Designing a nanobody against a Pseudomonas glyoxalase-related protein

The surface this nanobody covers is mostly helical, with hydrophobic side chains set among lysines and arginines and a loop along one edge. It belongs to a glyoxalase-related protein domain-containing protein from the Pseudomonas aeruginosa group. Every structure and outcome here is a model's prediction, untested at the bench.

Target sequence: MQTIESLKSQAKRLRTHFSAQNIELSHSQTLEAIAVIHGFKDWNTASALSPKKIKYPTTDESVEQLRERFNDMARTYATKPEGSPLSDEEKTEVKILLHQLGVAAKRQQTLS

Starting nanobody: EVQLVESGGGLVQAGGSLRLSCVASGITLSRPATAWYRQPPGNERDWVATIFLGRLFYADSVKGRFTVSRDNAKNTLYLQMNSLEPEDTATYYCWDHSNMIWGQGTLVTVSS

This is the structural model for those sequences.
């Protein structure tokens, strides 16, 4: 899932790229191009369906507790055929845990 | 005895590239996960990229610009960073799940 800000950043990079080749695209043209690349009909649709910011659940779990949750998740996903794709839900689960680990590591650092 | 040592950080202009390395000593970088995190000045440590059971994961903010890889023969985790932006300014940390250790970090500064 791409956020609105991520899509706008991509459009800015696209415009900069073409400007360096003396091809001037409008902001609107680059936004529409990015929307189409991501499978939307147009920018209005892309912006309406894209989240403003991805929020991950918070947790008070320690680094050790999160490690054990990661071990459990790794055991579950290790039963999949090698190279097989993870679902969007499974990918999100991995990202949530990795985010939470970073937050927990900062808490551990400040307590010592 | 056991260490992760990051290197390759420095000062770079926006739009530039850097390649970070994380060399493990006293341990073998292992499954299920090895990862890069970053901590902007005065902020939380954010997850950047990971290799999870042979699959590559990226935070939305770096997807398409950063590439994580591992060289098992050199016991080294890499982060190739392209199209750098000022928002990428942070201390970058390597993390190994099995040993629950962090490296000392390498500073990346992206000037506009």
């Amino acid at each position: 899932m791409q956020t609105i800000e991520s899509l706008k950043s991509q459009a800015k990079r696209l415009r900069t790229h073409f400007s360096a080749q003396n091809i001037e695209l409008s902001h609107s043209q680059t936004l529409e191009a990015i929307a189409v690349i991501h499978g939307f009909k147009d920018w209005n649709t892309a912006s309406a369906l894209s989240p403003k910011k991805i929020k991950y659940p918070t947790t008070d779990e320690s680094v050790e507790q999160l490690r054990e949750r990661f071990n459990d998740m790794a055991r579950t996903y290790a039963t999949k055929p090698e190279g097989s794709p993870l679902s969007d839900e499974e990918k999100t689960e991995v990202k949530i845990l990795l985010h939470q680990l970073g937050v927990a590591a900062k808490r551990q650092q400040t307590l010592s | 005895e056991v260490q992760l040592v990051e290197s390759g950080g420095g000062l770079v202009q926006a739009g530039g590239s850097l390649r970070l390395s994380c060399v493990a000593s006293g341990i073998t970088l292992s499954r299920p996960a090895t990862a890069w995190y970053r901590q902007p000045p005065g902020n939380e440590r954010d997850w950047v990229a990971t290799i999870f059971l042979g699959r590559l994961f990226y935070a939305d903010s770096v997807k398409g610009r950063f590439t994580v890889s591992r060289d098992n023969a050199k016991n080294t985790l890499y982060l190739q960073m392209n199209s750098l932006e000022p928002e990428d300014t942070a201390t970058y940390y390597c993390w190994d799940h099995s040993n629950m250790i962090w490296g000392q970090g390498t500073l990346v500064t992206v000037s506009s």

Numbering runs sequentially along each chain, without an antibody scheme. Substitutions are always in the binder, and each variant is made from and compared with the running best, initially the starting nanobody.

1. Should L53V/F57W be considered a gain-of-binding variant? No, it is predicted to lose binding. In the binder's CDR2, Leu53 rests on target Ala74, Tyr77 and Ala78, and Phe57 on target Leu86, Lys91 and Val94. The variant has no reliable pose. Valine may reach too little or tryptophan take too much room, but the two effects cannot be separated.

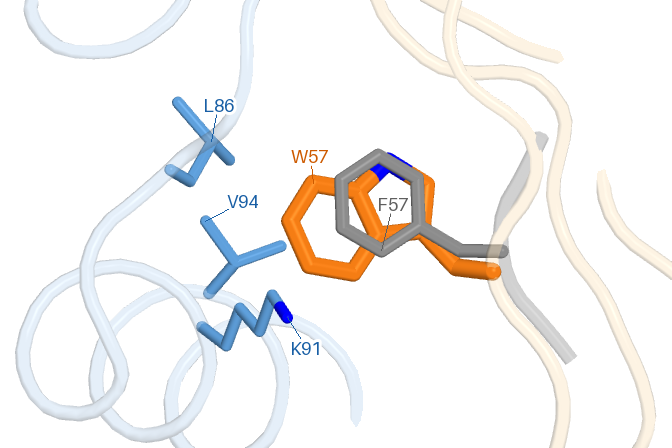
F57W beside Leu86, Lys91 and Val94, with the old side chain gray, the new one orange and target residues blue. The close-ups each come from a single predicted structure, whose polar contacts are dashed; only those that persist from model to model count as bonds in the text.

2. Is the interaction likely to be reinforced by F52N/F57I? No, it is likely to be badly undermined. Binder Phe52, also in CDR2, lies against target Phe70, Met73, Ala74, Tyr77 and Val94. A small polar asparagine seems a poor match for that hydrophobic patch, though Phe57 loses its ring too. Again the model cannot place the binder with confidence.

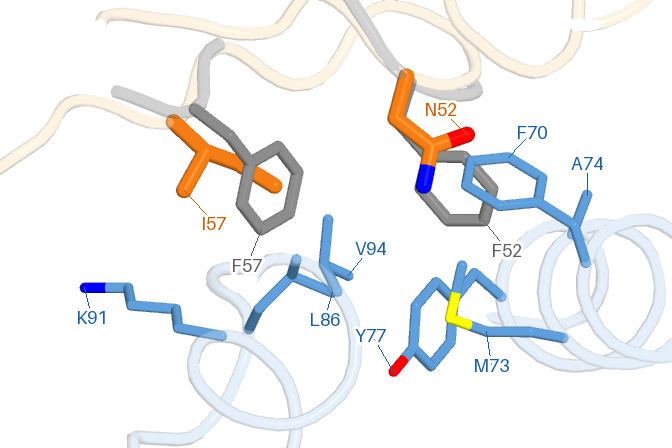
F52N/F57I with target Phe70, Met73, Tyr77, Leu86 and Val94.

3. Would we expect S98M/M100V to be beneficial, detrimental or neutral? Roughly neutral. In CDR3, Ser98's backbone hydrogen bond to target Arg67 gives way to a methionine that only grazes Arg67 and Asn71. Val100 keeps Met100's contacts with target Val63 and Arg67 but drops Glu64. These peripheral changes appear to cost little overall, and neither is kept.

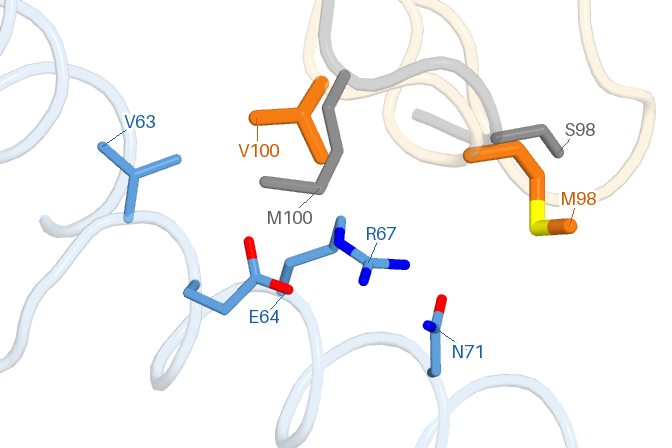
S98M/M100V with target Val63, Glu64, Arg67 and Asn71.

4. Does the N99R/M100V variant lose predicted affinity? No, it gains, and becomes the running best. Binder Asn99 has no steady contact, and its replacement merely brushes target Arg67. Val100 sits more loosely than methionine against target Val63, Glu64 and Arg67, while binder Pro32 and His97 lose packing on Phe70 and Arg67, respectively. The contacts do not explain this gain.

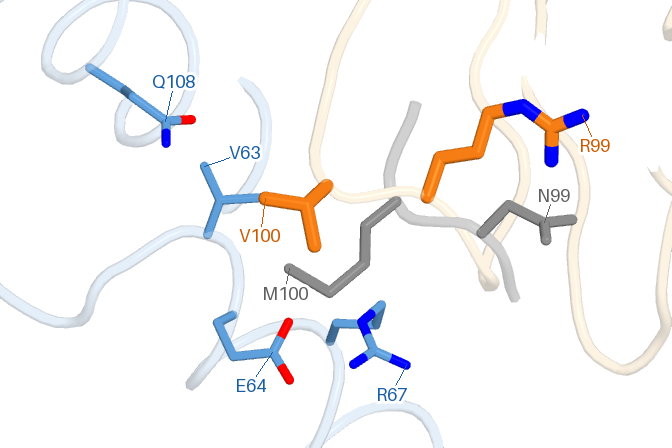
N99R/M100V with target Val63, Glu64, Arg67 and Gln108.

5. Does G54N/H97Y count as a gain-of-binding variant? No, modelled binding falls. In CDR3, Tyr97 keeps histidine's hydrogen bond to target Asn71 and adds packing on Arg67, Phe70 and Asn71. In CDR2, Asn54 loses glycine's faint touch on target Glu82. The added packing brings no net reward, perhaps because the ring is bulky or the loop needs glycine's flexibility.

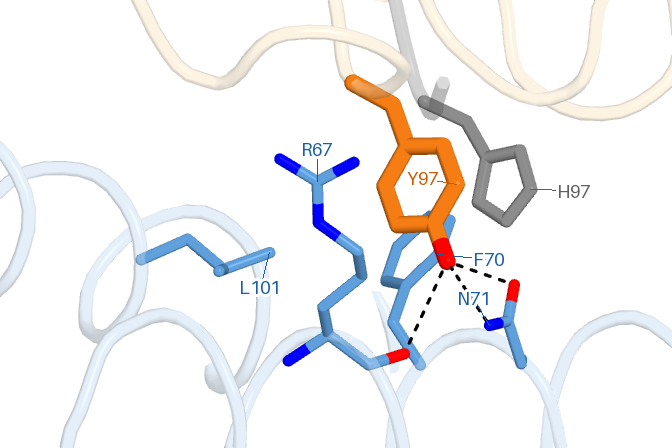
H97Y with target Arg67, Phe70, Asn71 and Leu101.

6. Is T50V/H97L likely to strengthen the interaction? Yes, it is likely reinforced, and both substitutions join the running best. In CDR2, Val50 meets target Leu98 as threonine does, with a methyl replacing the hydroxyl. Leu97 trades the Asn71 hydrogen bond for packing on target Arg67 and Phe70, and framework Asp46 and Trp47 now engage target His99. Nonpolar side chains plausibly suit both sites, although neither can claim the credit alone.

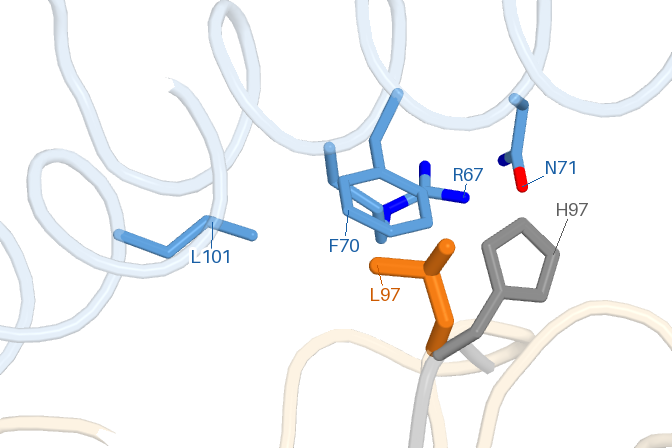
H97L with target Arg67, Phe70, Asn71 and Leu101.

7. Is S98P predicted to help, harm or make no difference? It makes little difference. Binder Ser98 by now hardly reaches target Arg67, whereas proline forms a backbone hydrogen bond to it. That bond apparently adds little, and serine stays.

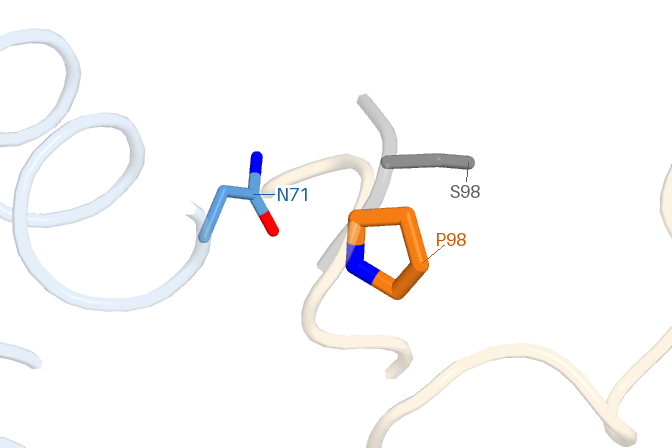
S98P beside target Asn71.

8. Does V50Y cost affinity? Yes, the model predicts a loss. Tyr50 keeps valine's contact with target Leu98 and also reaches Val94, but binder Trp47 comes away from target His99. The larger ring may crowd a site that valine already fills adequately.

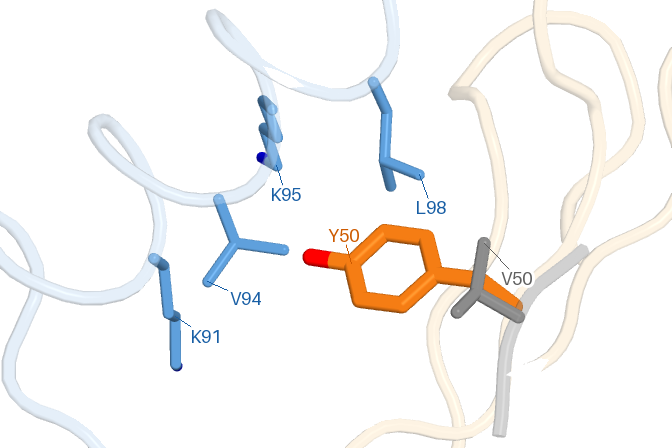
V50Y with target Lys91, Val94, Lys95 and Leu98.

9. Should we call R99Y a gain-of-binding variant? No, computed binding is about unchanged. Binder Arg99 only skims target Arg67, and tyrosine finds no lasting partner. This position seems to contribute little directly, and arginine remains.

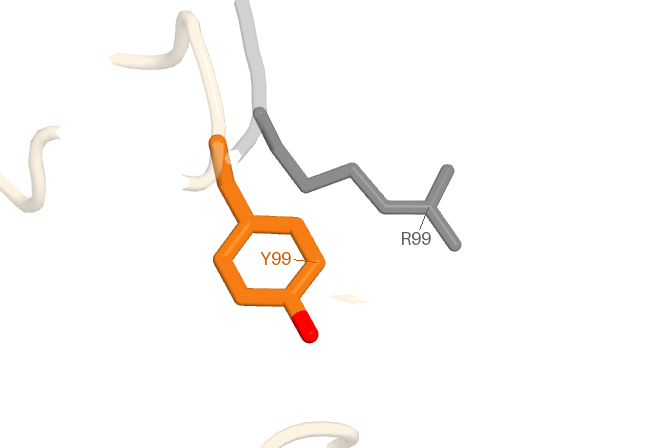
R99Y, with no target residue near enough to be drawn.

10. Is F52L likely to reinforce the interaction? No, it is likely to weaken it severely. Binder Phe52 now spans target Phe70, Met73, Ala74, Tyr77, Leu86 and Val94, and with leucine no dependable pose emerges. This single substitution suggests that hydrophobicity is not enough: the patch seems to need the broad, flat ring.

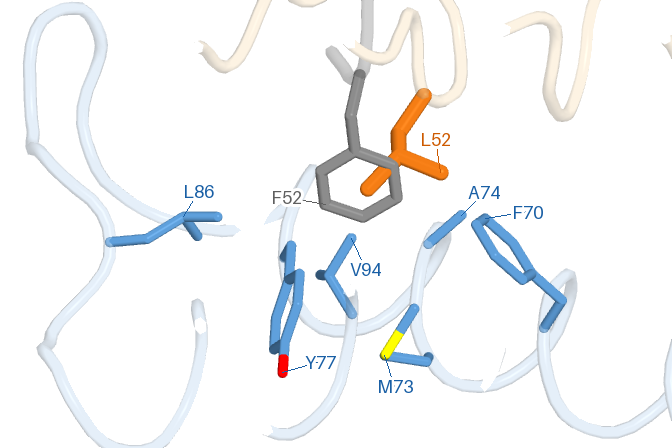
F52L with target Phe70, Met73, Ala74, Tyr77, Leu86 and Val94.

11. How should we expect V50L/F52L to rate: beneficial, detrimental or neutral? Detrimental. Leu52 retains only target Phe70, Ala74 and Tyr77, and Leu50 moves from target Leu98 to Val94. The binder shifts, gaining a salt bridge from its Asp46 to target Lys95 but losing its Tyr37 hydrogen bond to the target's Leu98 backbone. The drop is smaller than with F52L alone, so Leu50 may partly make up the missing volume.

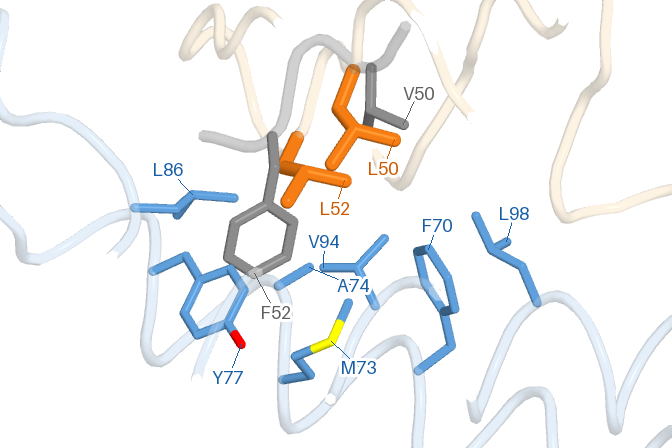
V50L/F52L with target Phe70, Ala74, Tyr77, Val94 and Leu98.

12. Does the V50Y/F57W variant lose predicted affinity? Yes, a great deal, and its pose is uncertain. Binder Val50 and Phe57 cover neighboring ground on one target helix, at Leu98 and at Lys91, Val94 and Lys95. The loss exceeds that of V50Y alone, so tryptophan probably adds to the crowding.

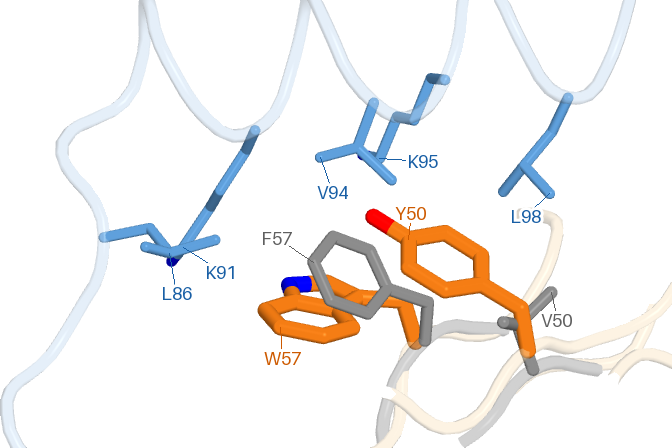
V50Y/F57W laid onto the earlier design's pose, with target Leu86, Lys91, Val94, Lys95 and Leu98.

13. Is S98M a gain-of-binding variant? Yes, it is predicted to gain binding and becomes the running best. Where serine scarcely meets target Arg67, methionine lies across Phe70, Asn71 and Ala74, with a backbone hydrogen bond to Asn71. Binder Trp95, Leu97 and Val100 also gain packing on target Ala105, Leu98 and Leu101, respectively. Methionine makes only glancing contact in variant 3, so its benefit probably depends on the substitutions adopted since.

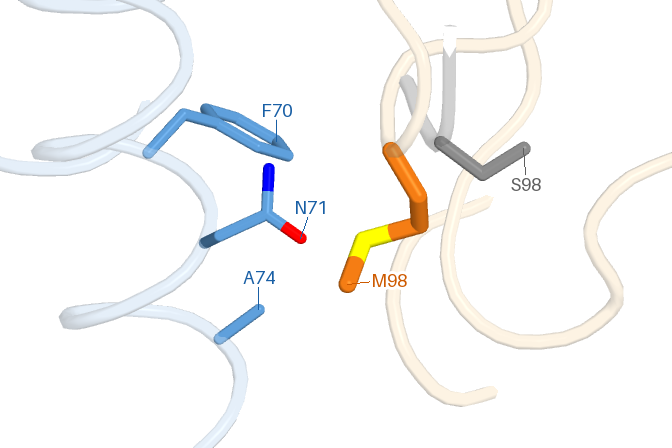
S98M with target Phe70, Asn71 and Ala74.

14. Is the interaction likely to be tightened by F52L/L53I? No, it is likely to be greatly undermined. Ile53 preserves leucine's contacts with target Tyr77 and Ala78, but Leu52 holds only Phe70 and Val94. The distant salt bridge from binder Glu85 to target Lys12 also goes. Given variant 10, the missing ring is the likelier cause.

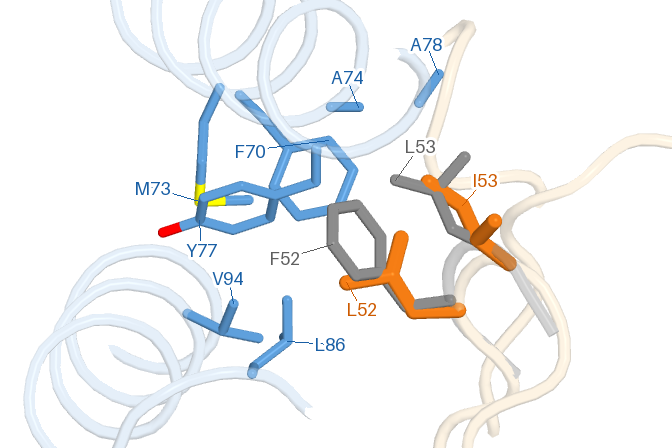
F52L/L53I with target Phe70, Met73, Tyr77, Ala78 and Val94.

15. Is the predicted effect of R55S beneficial, detrimental or neutral? Strongly detrimental. Arg55 in CDR2 reaches the target's loop, hydrogen bonding to Ser84, backbone included, and leaning on Leu86. Serine keeps none of this, and binder Met98 also loses its bond to target Asn71. Arginine's length and hydrogen-bonding tip appear to secure this edge.

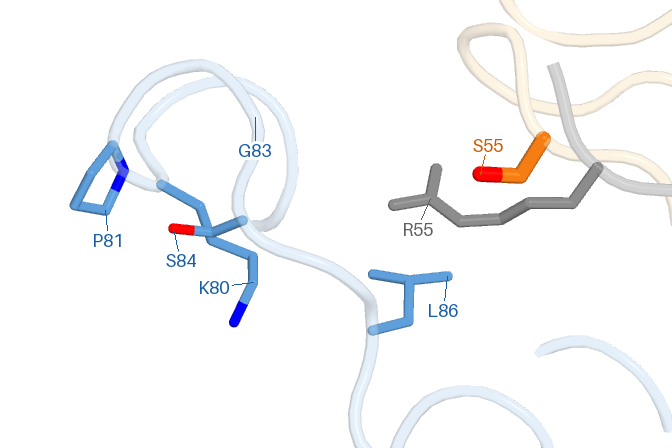
R55S with target Lys80, Pro81, Gly83, Ser84 and Leu86.

16. Does F52I/F57E give up affinity? Yes, the computed loss is large. Ile52 touches only target Phe70. Glu57 forms a salt bridge with target Lys91 but abandons Leu86, Val94 and Lys95. One exposed charge pair seemingly cannot repay the packing of two aromatic rings.

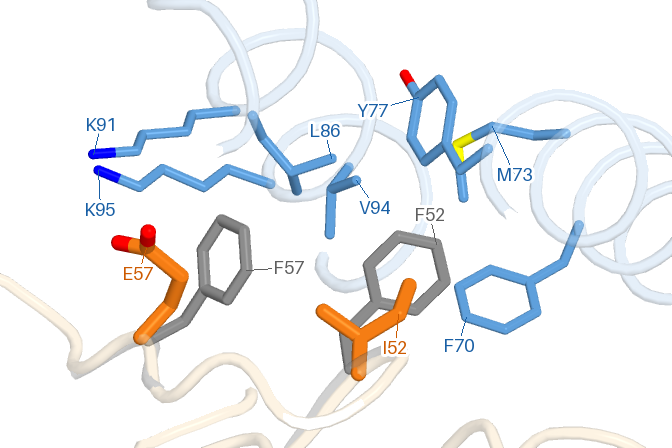
F52I/F57E with target Phe70, Tyr77, Leu86, Lys91 and Val94.

17. Should L97W be considered a gain-of-binding variant? No, predicted binding drops sharply. Leucine bridges target Phe70 and Leu98, whereas tryptophan keeps Phe70 and exchanges Leu98 for Asn71. Next door, binder Met98 loses its Phe70 packing and Asn71 hydrogen bond. The indole is probably too large to share this space.

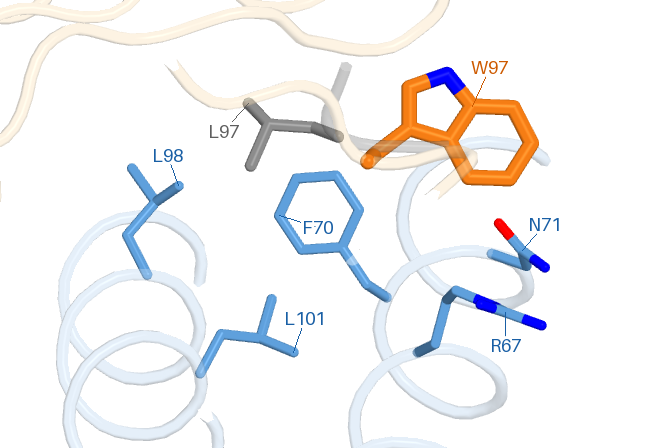
L97W with target Arg67, Phe70, Asn71, Leu98 and Leu101.

18. Is R55L/F57I likely to reinforce the interaction? No, it is likely undermined. Leu55 still meets target Leu86 but cannot hydrogen bond to Ser84, and Ile57 retains only target Lys95. The loss is milder than with R55S, perhaps because leucine preserves some of arginine's packing, though the second substitution clouds the comparison.

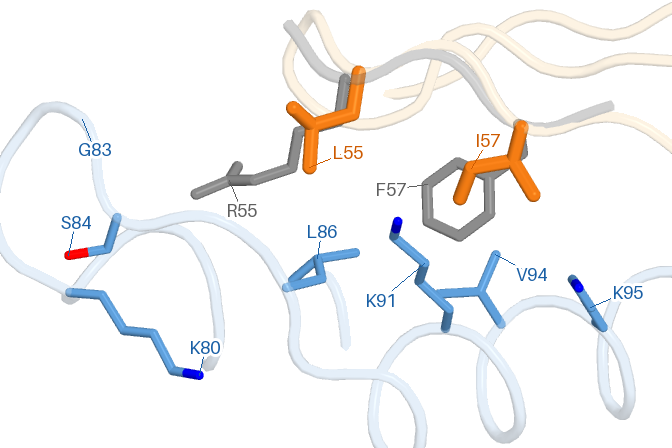
R55L/F57I with target Ser84, Leu86, Lys91, Val94 and Lys95.

19. Would we expect F52V/F57H to prove beneficial, detrimental or neutral? Highly detrimental, with no trustworthy pose. The binder's two phenylalanines share target Leu86 and Val94 and together extend from Phe70 to Lys95. A short valine and a more polar histidine presumably leave much of that surface poorly covered.

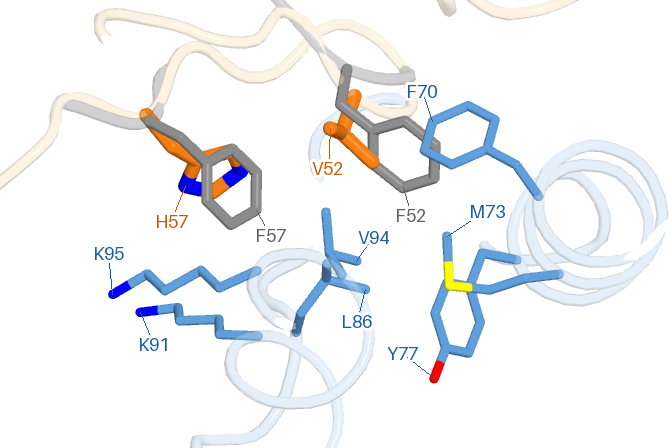
F52V/F57H laid onto the earlier design's pose, with target Phe70, Tyr77, Leu86, Val94 and Lys95.

The best design overall is variant 13, carrying T50V/H97L/S98M/N99R/M100V. It is predicted to bind far better than the start, although confidence in its interface is only moderate.

Final nanobody: EVQLVESGGGLVQAGGSLRLSCVASGITLSRPATAWYRQPPGNERDWVAVIFLGRLFYADSVKGRFTVSRDNAKNTLYLQMNSLEPEDTATYYCWDLMRVIWGQGTLVTVSS

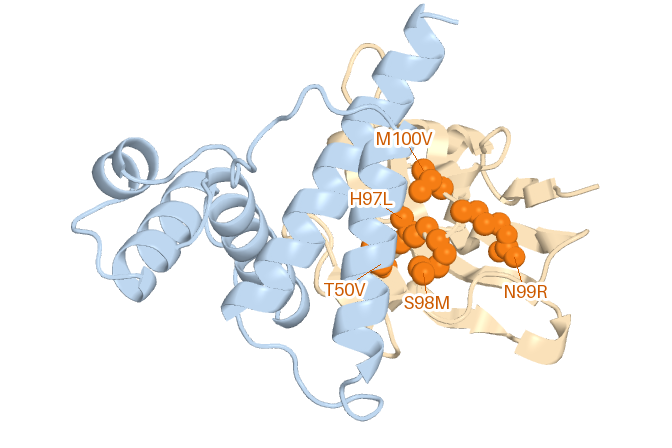
The whole final complex, with the target pale blue, the binder pale orange and side chains that differ from the start as orange spheres.

What does this target want from a binder? The predictions favor phenylalanine at binder position 52, spread over the patch around target Phe70, Tyr77 and Val94, and arginine at 55 to hold the Ser84 loop. They also favor keeping Phe57 against target Leu86 and Val94, although it is only ever changed alongside another residue. Around this core they favor modest nonpolar side chains: valine at 50 on target Leu98, leucine at 97 between target Phe70 and Leu98, and, in that setting, methionine at 98. Binder position 99 appears tolerant, while framework Tyr37, Arg45 and Trp47 supply contacts whose importance no substitution tests.

The predictions argue against shrinking residue 52, shortening residue 55, or putting bulky aromatics at 50 and 97. On this surface, a new hydrogen bond or salt bridge is not expected to make up for lost hydrophobic fit.